# Side-chain swaps in a minibinder against a PTS EIIA domain

An arginine on a strand, beside a patch of hydrophobic residues, marks the binding site on this bacterial PTS EIIA type-2 domain-containing protein. The 91-residue minibinder faces it with two helices. All structures and binding outcomes here are computed, and none has been checked by experiment.

Target sequence: MLWMRKEAILSELVDLLERSEKVGNKRKFLIDFLNREKKASTGIGHGIAVPHIRSMQAKQFVLGFARSREGYDFDSMDNGLVHLFFVMAAPPYDDTLYLKVFKALAEILRFDYFREELLNASSEYEIIRAIKRME

Starting binder: NNVYSADIKLKTKKGNEREVNVPIKHDGEIDDLVKAKLKLIALIIAFAIIARERSEAEEEGDEELAEELEEYLEQLELMMLQAIKDVIDNS

Here is the predicted structure of the unmutated complex.
């Protein structure tokens, strides 16, 4: 069912963030993302999802990026597939970078060419370069 | 002078209510795209205000107020995501 697929995707995104070594209890961290997603889908349309939490399991702000060229059904608000995942977490007591990223995503993702550049990037370094070019 | 004023209304499950008014000065026309961007900025400001209040309530040991404020922060997160969607939709 759709929820089981969303849970599997969120589990993989949590694995990505956990690689930063800025995450405490991984199971609690995943539960926080699942609880957030149950309230309302973070798939905002245009191929984009932004899973986000404030969690005591985040030792510092963490941001991850994941791409699927084929796309996933993530219960997006426009009923489309999601190709670009911007996953993030912040400590509840330090929301500065968290809020900056919310603002930056609106400023960057409104451009079709930027979304297309991220879909076509061949490596993580190309993705980082594309984001820096937009700053 | 053009002032966009966001009137952000928040409610808890228990029925507590909070309103945050955020006036923003903007030179020029306010079309749907500008309106979405100003709404996002207003929500970010409201989030920062309420997050500071939550930190103060925790420091004072006021657990009931801290829980109330956390519910407002959760609603603000949902509103911020919708505002991002609105910016993209109107681009």

Swaps always refer to the binder, and their contact partners belong to the target. Each design is built on the running best and compared with it.

## A48Q, E77Y and I84W

Binder A48 grazes target L99, E77 forms a salt bridge with R54 and a hydrogen bond with Y98, and I84 rests on F102 and A106. Predicted binding strength is far lower than for the starting design, which remains the running best. No reliable pose emerges, possibly because the two aromatic rings crowd the interface.

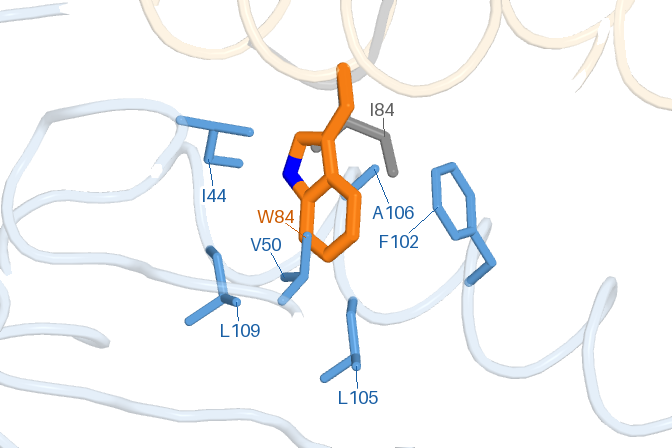
I84W near target F102, L105 and A106, with the old side chain gray, the new one orange and target residues blue. These views use one predicted model apiece and draw its polar contacts as dashes; only those that persist from model to model count as bonds in the text.

## S5N, N16V and F47H

Binder S5 and N16 make no lasting contact, while F47 lies against target R54, D95 and L99. The variant is predicted to engage the target about as strongly as the running best, and is set aside. H47 keeps only L99, suggesting that the other two contacts are dispensable.

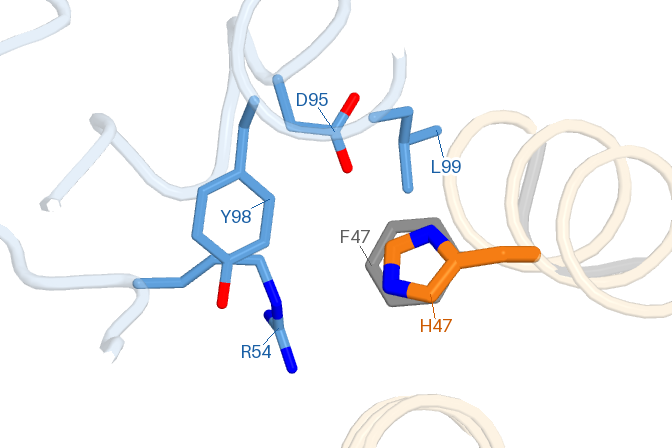
F47H with target R54, D95, Y98 and L99.

## L81T and I88V

Binder L81 nestles among target T42, I44, V50 and H52, and I88 meets H46 and L109. In the model, this variant performs far worse than the running best and is dropped. Its placement is uncertain. Both swaps shorten hydrophobic side chains, probably leaving this surface poorly filled.

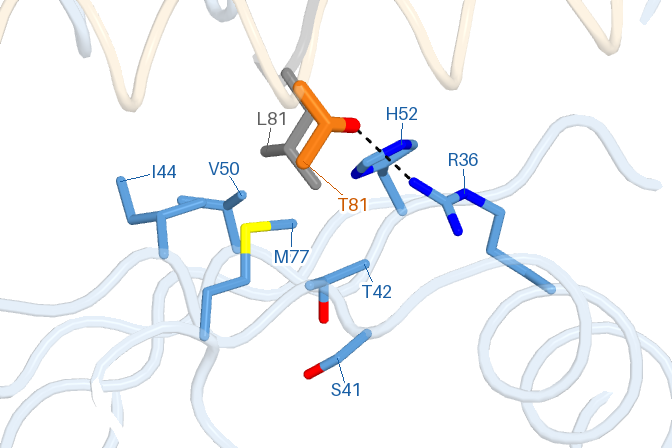
L81T among target T42, I44, V50 and H52.

## K39M and A48K

Binder K39 has no steady partner, and A48 only brushes target L99. Together the swaps strongly favor predicted binding, and this design becomes the running best. M39 makes no steady contact, but K48 packs against L99, and binder R54 gains a hydrogen bond to the target P92 backbone while nearing target R54. Lysine's long hydrocarbon stem may cover L99 better than alanine, though neither swap is tested alone.

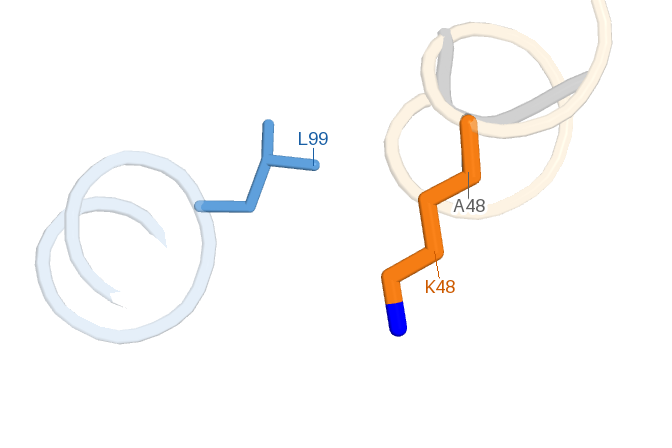
A48K beside target L99.

## L33V, L73M and L78A

Binder L33 lightly touches target R110, L73 leans on R54, and L78 skims R36 and A40. These swaps leave predicted binding much as it was and are not kept. V33 and M73 preserve their contacts, while A78 gives up only marginal ones, which may explain the tolerance.

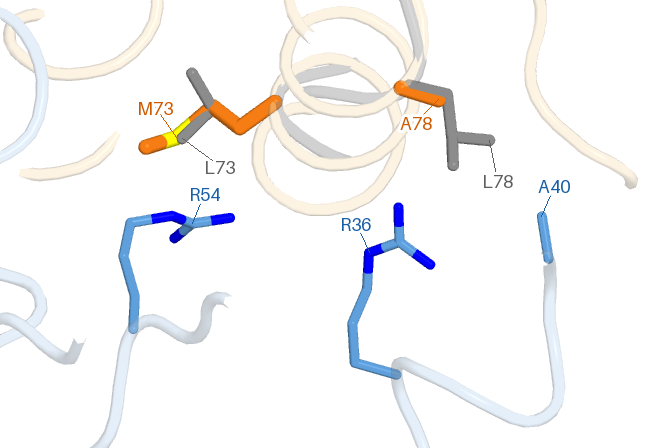
L73M and L78A with target R36, A40 and R54.

## L33K and F47I

Binder L33 sits at the edge of target R110, and F47 contacts R54, D95 and L99. Computed binding seems far weaker than for the running best, which stands. K33 has no steady partner and I47 retains only L99. Elsewhere, binder L81 loses target V50, and contacts around R110 rearrange. H47 shed the same partners harmlessly, so isoleucine's branched shape or the added positive charge near R110 may be responsible.

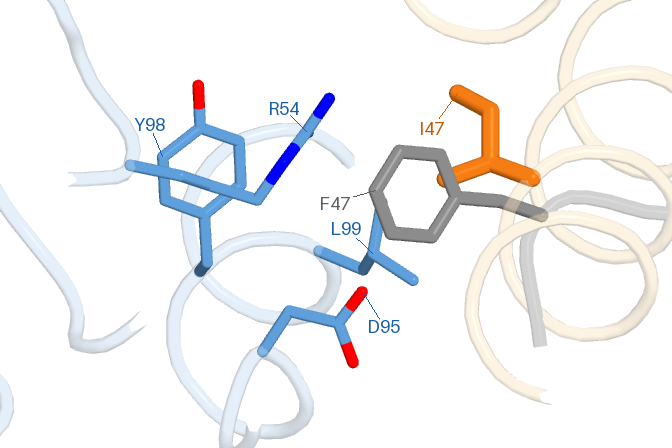
F47I with target R54, D95, Y98 and L99.

## I44M and I84M

Binder I44 packs against target L99 and K103, and I84 against F102 and A106. The variant is expected to engage the target less strongly than the running best and is discarded. M44 keeps its partners, M84 adds target I44 and L105, and binder K48 pairs with D95. These gains do not explain the decline, though flexible methionines may cost more to hold in place.

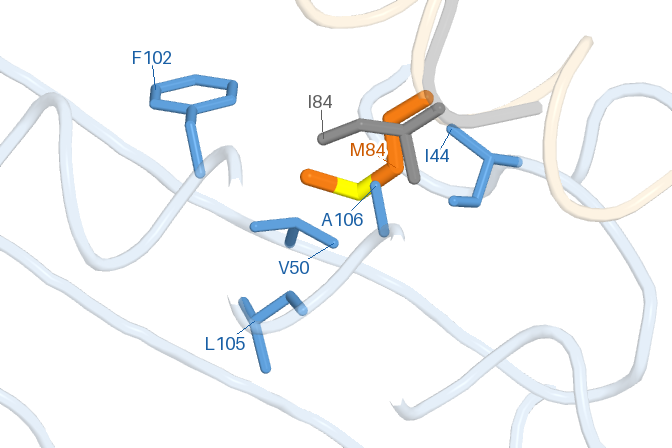
I84M among target I44, V50, F102, L105 and A106.

## E70V, L81I and V87T

Binder E70 forms a salt bridge with target R54, L81 contacts T42, I44, V50 and H52, and V87 covers A106 and R110. This design is predicted to perform worse than the running best and is not adopted. V70 loses the salt bridge, I81 touches only H52 and F102, and T87 loses A106. Any of these losses could contribute.

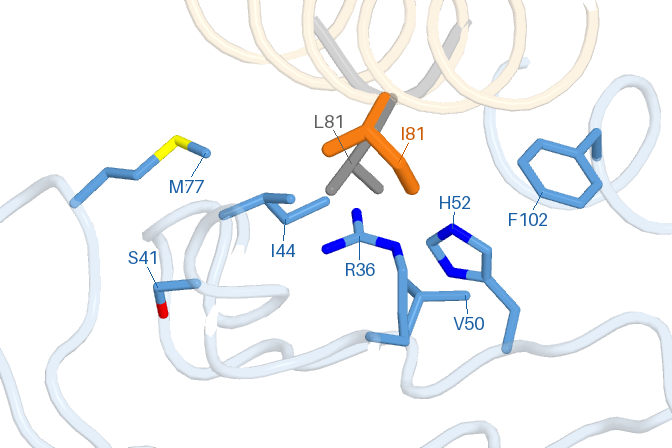
L81I with target I44, V50, H52 and F102.

## E77F, M80L and K85F

Binder E77 bonds to target R54 and Y98, M80 lies on L99 and F102, and K85 runs along I44 and M77. The swaps heavily disfavor modeled binding, so the running best is unchanged. No dependable pose is found. Both aromatic replacements at 77 accompany this result, hinting that a ring fits poorly there, although neither is isolated.

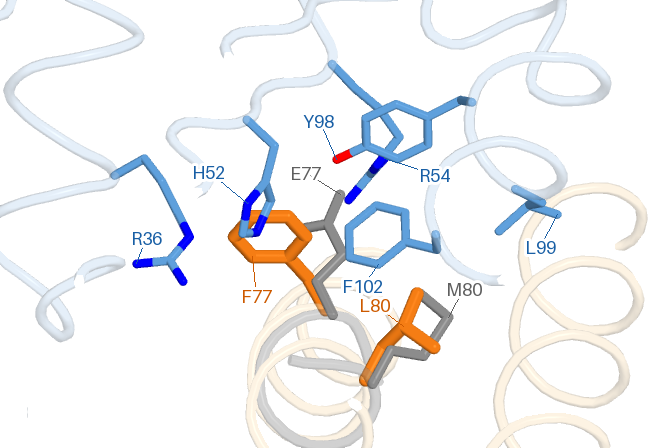
E77F and M80L, overlaid on the earlier design's pose, with target R54, Y98, L99 and F102.

## L81I and I84M

Binder L81 and I84 occupy neighboring helical turns, over target T42, I44, V50, H52, F102 and A106. The pair reduces predicted binding and is left behind. I81 loses T42, while M84 again adds target I44 and L105. Side-chain shape seems to matter here beyond hydrophobicity alone.

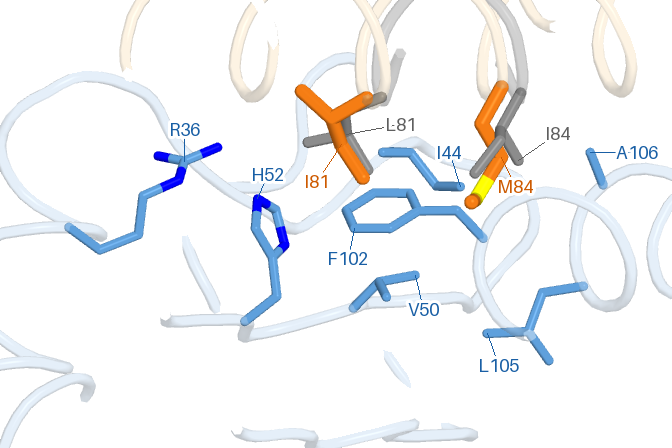
L81I and I84M with target I44, V50, H52, F102 and A106.

## I44W and I84L

Binder I44 contacts target L99 and K103, while I84 contacts F102 and A106. Estimated binding strength falls far below that of the running best, which is retained. The model cannot place the binder with confidence. Tryptophan may be too large at 44, or leucine the wrong shape at 84.

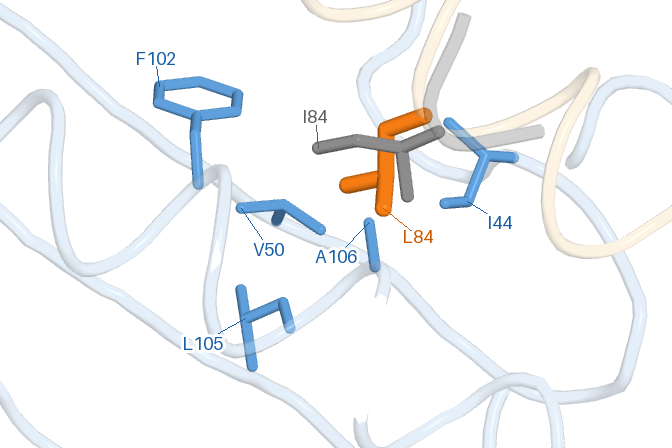
I84L near target F102, L105 and A106.

## D27P, K37R and L78Q

Binder D27 is a loop residue without steady contacts, K37 lies against the like-charged target R110, and L78 grazes R36 and A40. The variant is predicted to engage the target more strongly and becomes the running best. P27 makes no steady contact. R37, still near R110, forms a salt bridge with E107, and Q78 hydrogen-bonds to R36. Binder E77, L81 and I84 also gain packing against target H52, F102 and I44, respectively. Better polar pairing at the rim plausibly contributes.

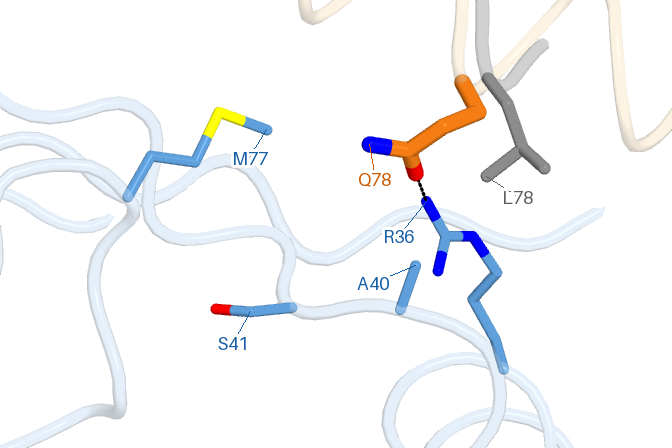
L78Q with target R36, A40, S41 and M77.

## E77Q, Q78L and M80F

Binder E77 contacts target H52, R54 and Y98, Q78 bonds to R36, and M80 rests on L99 and F102. Modeled performance is on par with the running best, which stays. Q77 keeps its hydrogen bond and packing with Y98 but loses H52 and R54. L78 gives up the R36 bond, and F80 keeps both partners. The lost interactions seem inessential, unless phenylalanine compensates for them.

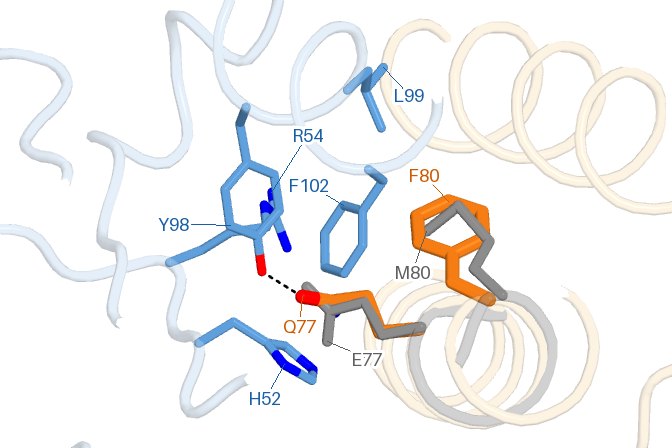
E77Q and M80F with target H52, R54, Y98, L99 and F102.

## R37L, K85V and D89A

Binder R37 pairs with target E107, K85 packs along I44 and M77, and D89 hydrogen-bonds to H46. These swaps disfavor predicted binding and are not carried forward. L37 merely brushes A106, V85 keeps only I44, and A89 has no steady partner. Lost polar bonds and shorter reach probably both play a part.

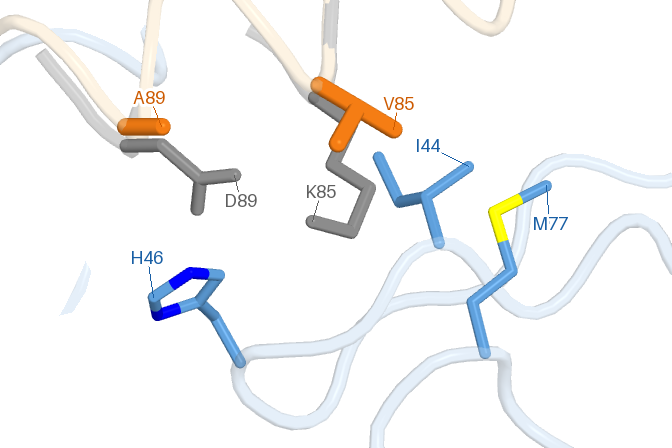
K85V and D89A with target I44, H46 and M77.

## M39R and K48Q

Binder M39 has no lasting contact, and K48 lies against target L99. Computed binding is essentially unchanged, as is the running best. R39 has no steady partner either, and Q48 still packs on L99. This suggests that the earlier gain owes more to length at 48 than to charge there or methionine at 39.

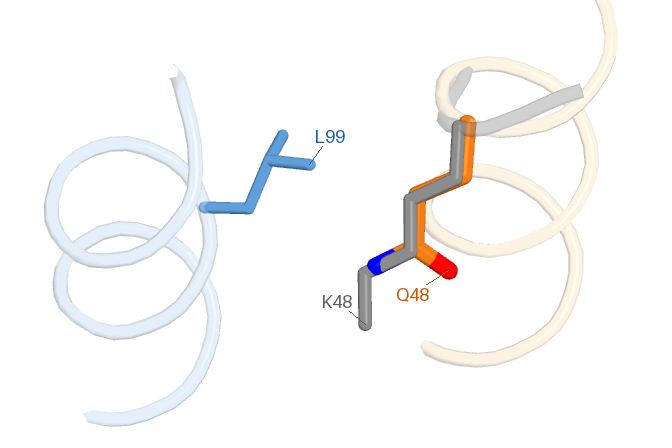
K48Q beside target L99.

## L33F and E77D

Binder L33 just reaches target R110, and E77 engages H52, R54 and Y98. Predicted binding is far weaker than for the running best, and the design is dropped. F33 packs on R110, while D77 keeps only the Y98 hydrogen bond. Since the neutral Q77 is tolerated, aspartate's shorter reach may matter more than charge, though F33 could also be at fault.

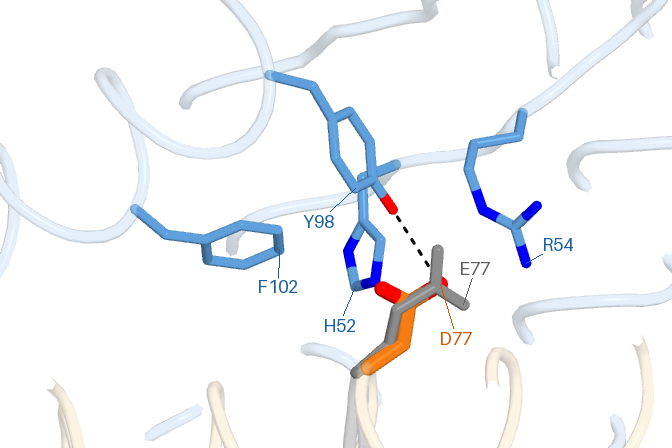
E77D with target H52, R54, Y98 and F102.

## E70M and L81F

Binder E70 pairs with target R54, and L81 sits among T42, I44, V50, H52 and F102. The variant is expected to engage the target far less strongly than the running best and is not kept. M70 loses the salt bridge, F81 loses F102, and binder L73, Q78 and I84 each lose a contact. The larger ring may push the helix out of position.

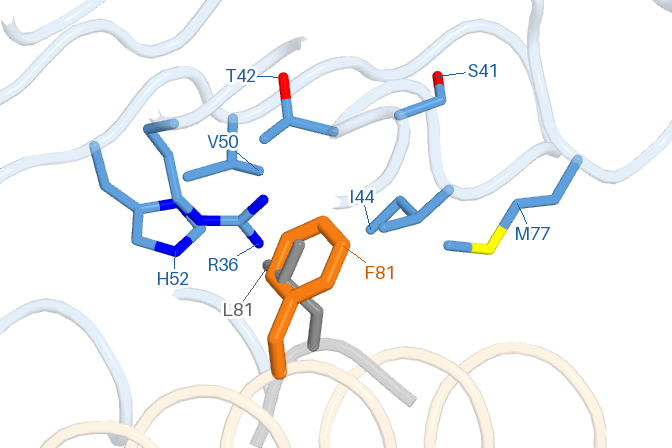
L81F among target T42, I44, V50 and H52.

## What the predictions favor

The best design overall carries D27P, K37R, K39M, A48K and L78Q. It has a confidently modeled interface and is predicted to bind far better than the start.

Final binder: NNVYSADIKLKTKKGNEREVNVPIKHPGEIDDLVKARLMLIALIIAFKIIARERSEAEEEGDEELAEELEEYLEQLEQMMLQAIKDVIDNS

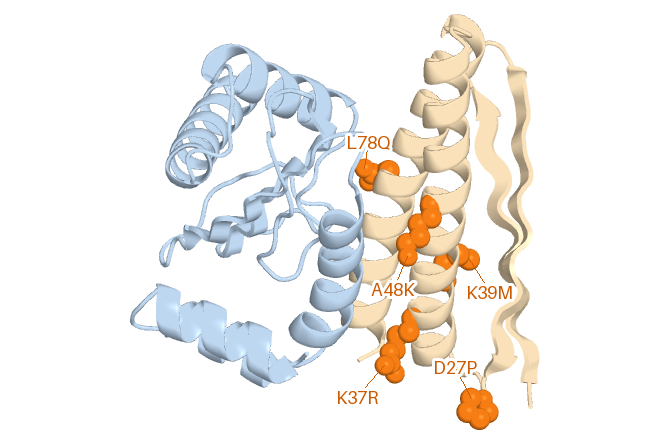
The final complex, with the target pale blue, the binder pale orange and side chains that differ from the start as orange spheres.

The predictions favor a closely fitted hydrophobic core: binder L81, I84 and I88 over target I44, V50, F102, A106 and L109, with I44 and methionine or phenylalanine at 80 covering target L99. Every design that alters 44, 81, 84 or 88 fares worse, although always with other swaps present.

Around this core, the models prefer long polar side chains: lysine or glutamine at 48 against target L99, glutamate or glutamine at 77 against Y98, glutamate at 70 for R54, and arginine at 37 for E107. Binder K85 and D89 appear worth keeping, while 39, 73 and 78 tolerate change. The swaps to avoid, on these predictions, are aromatic rings at 44, 77, 81 or 84, shorter side chains at 77, 81 or 88, and loss of the acid at 70.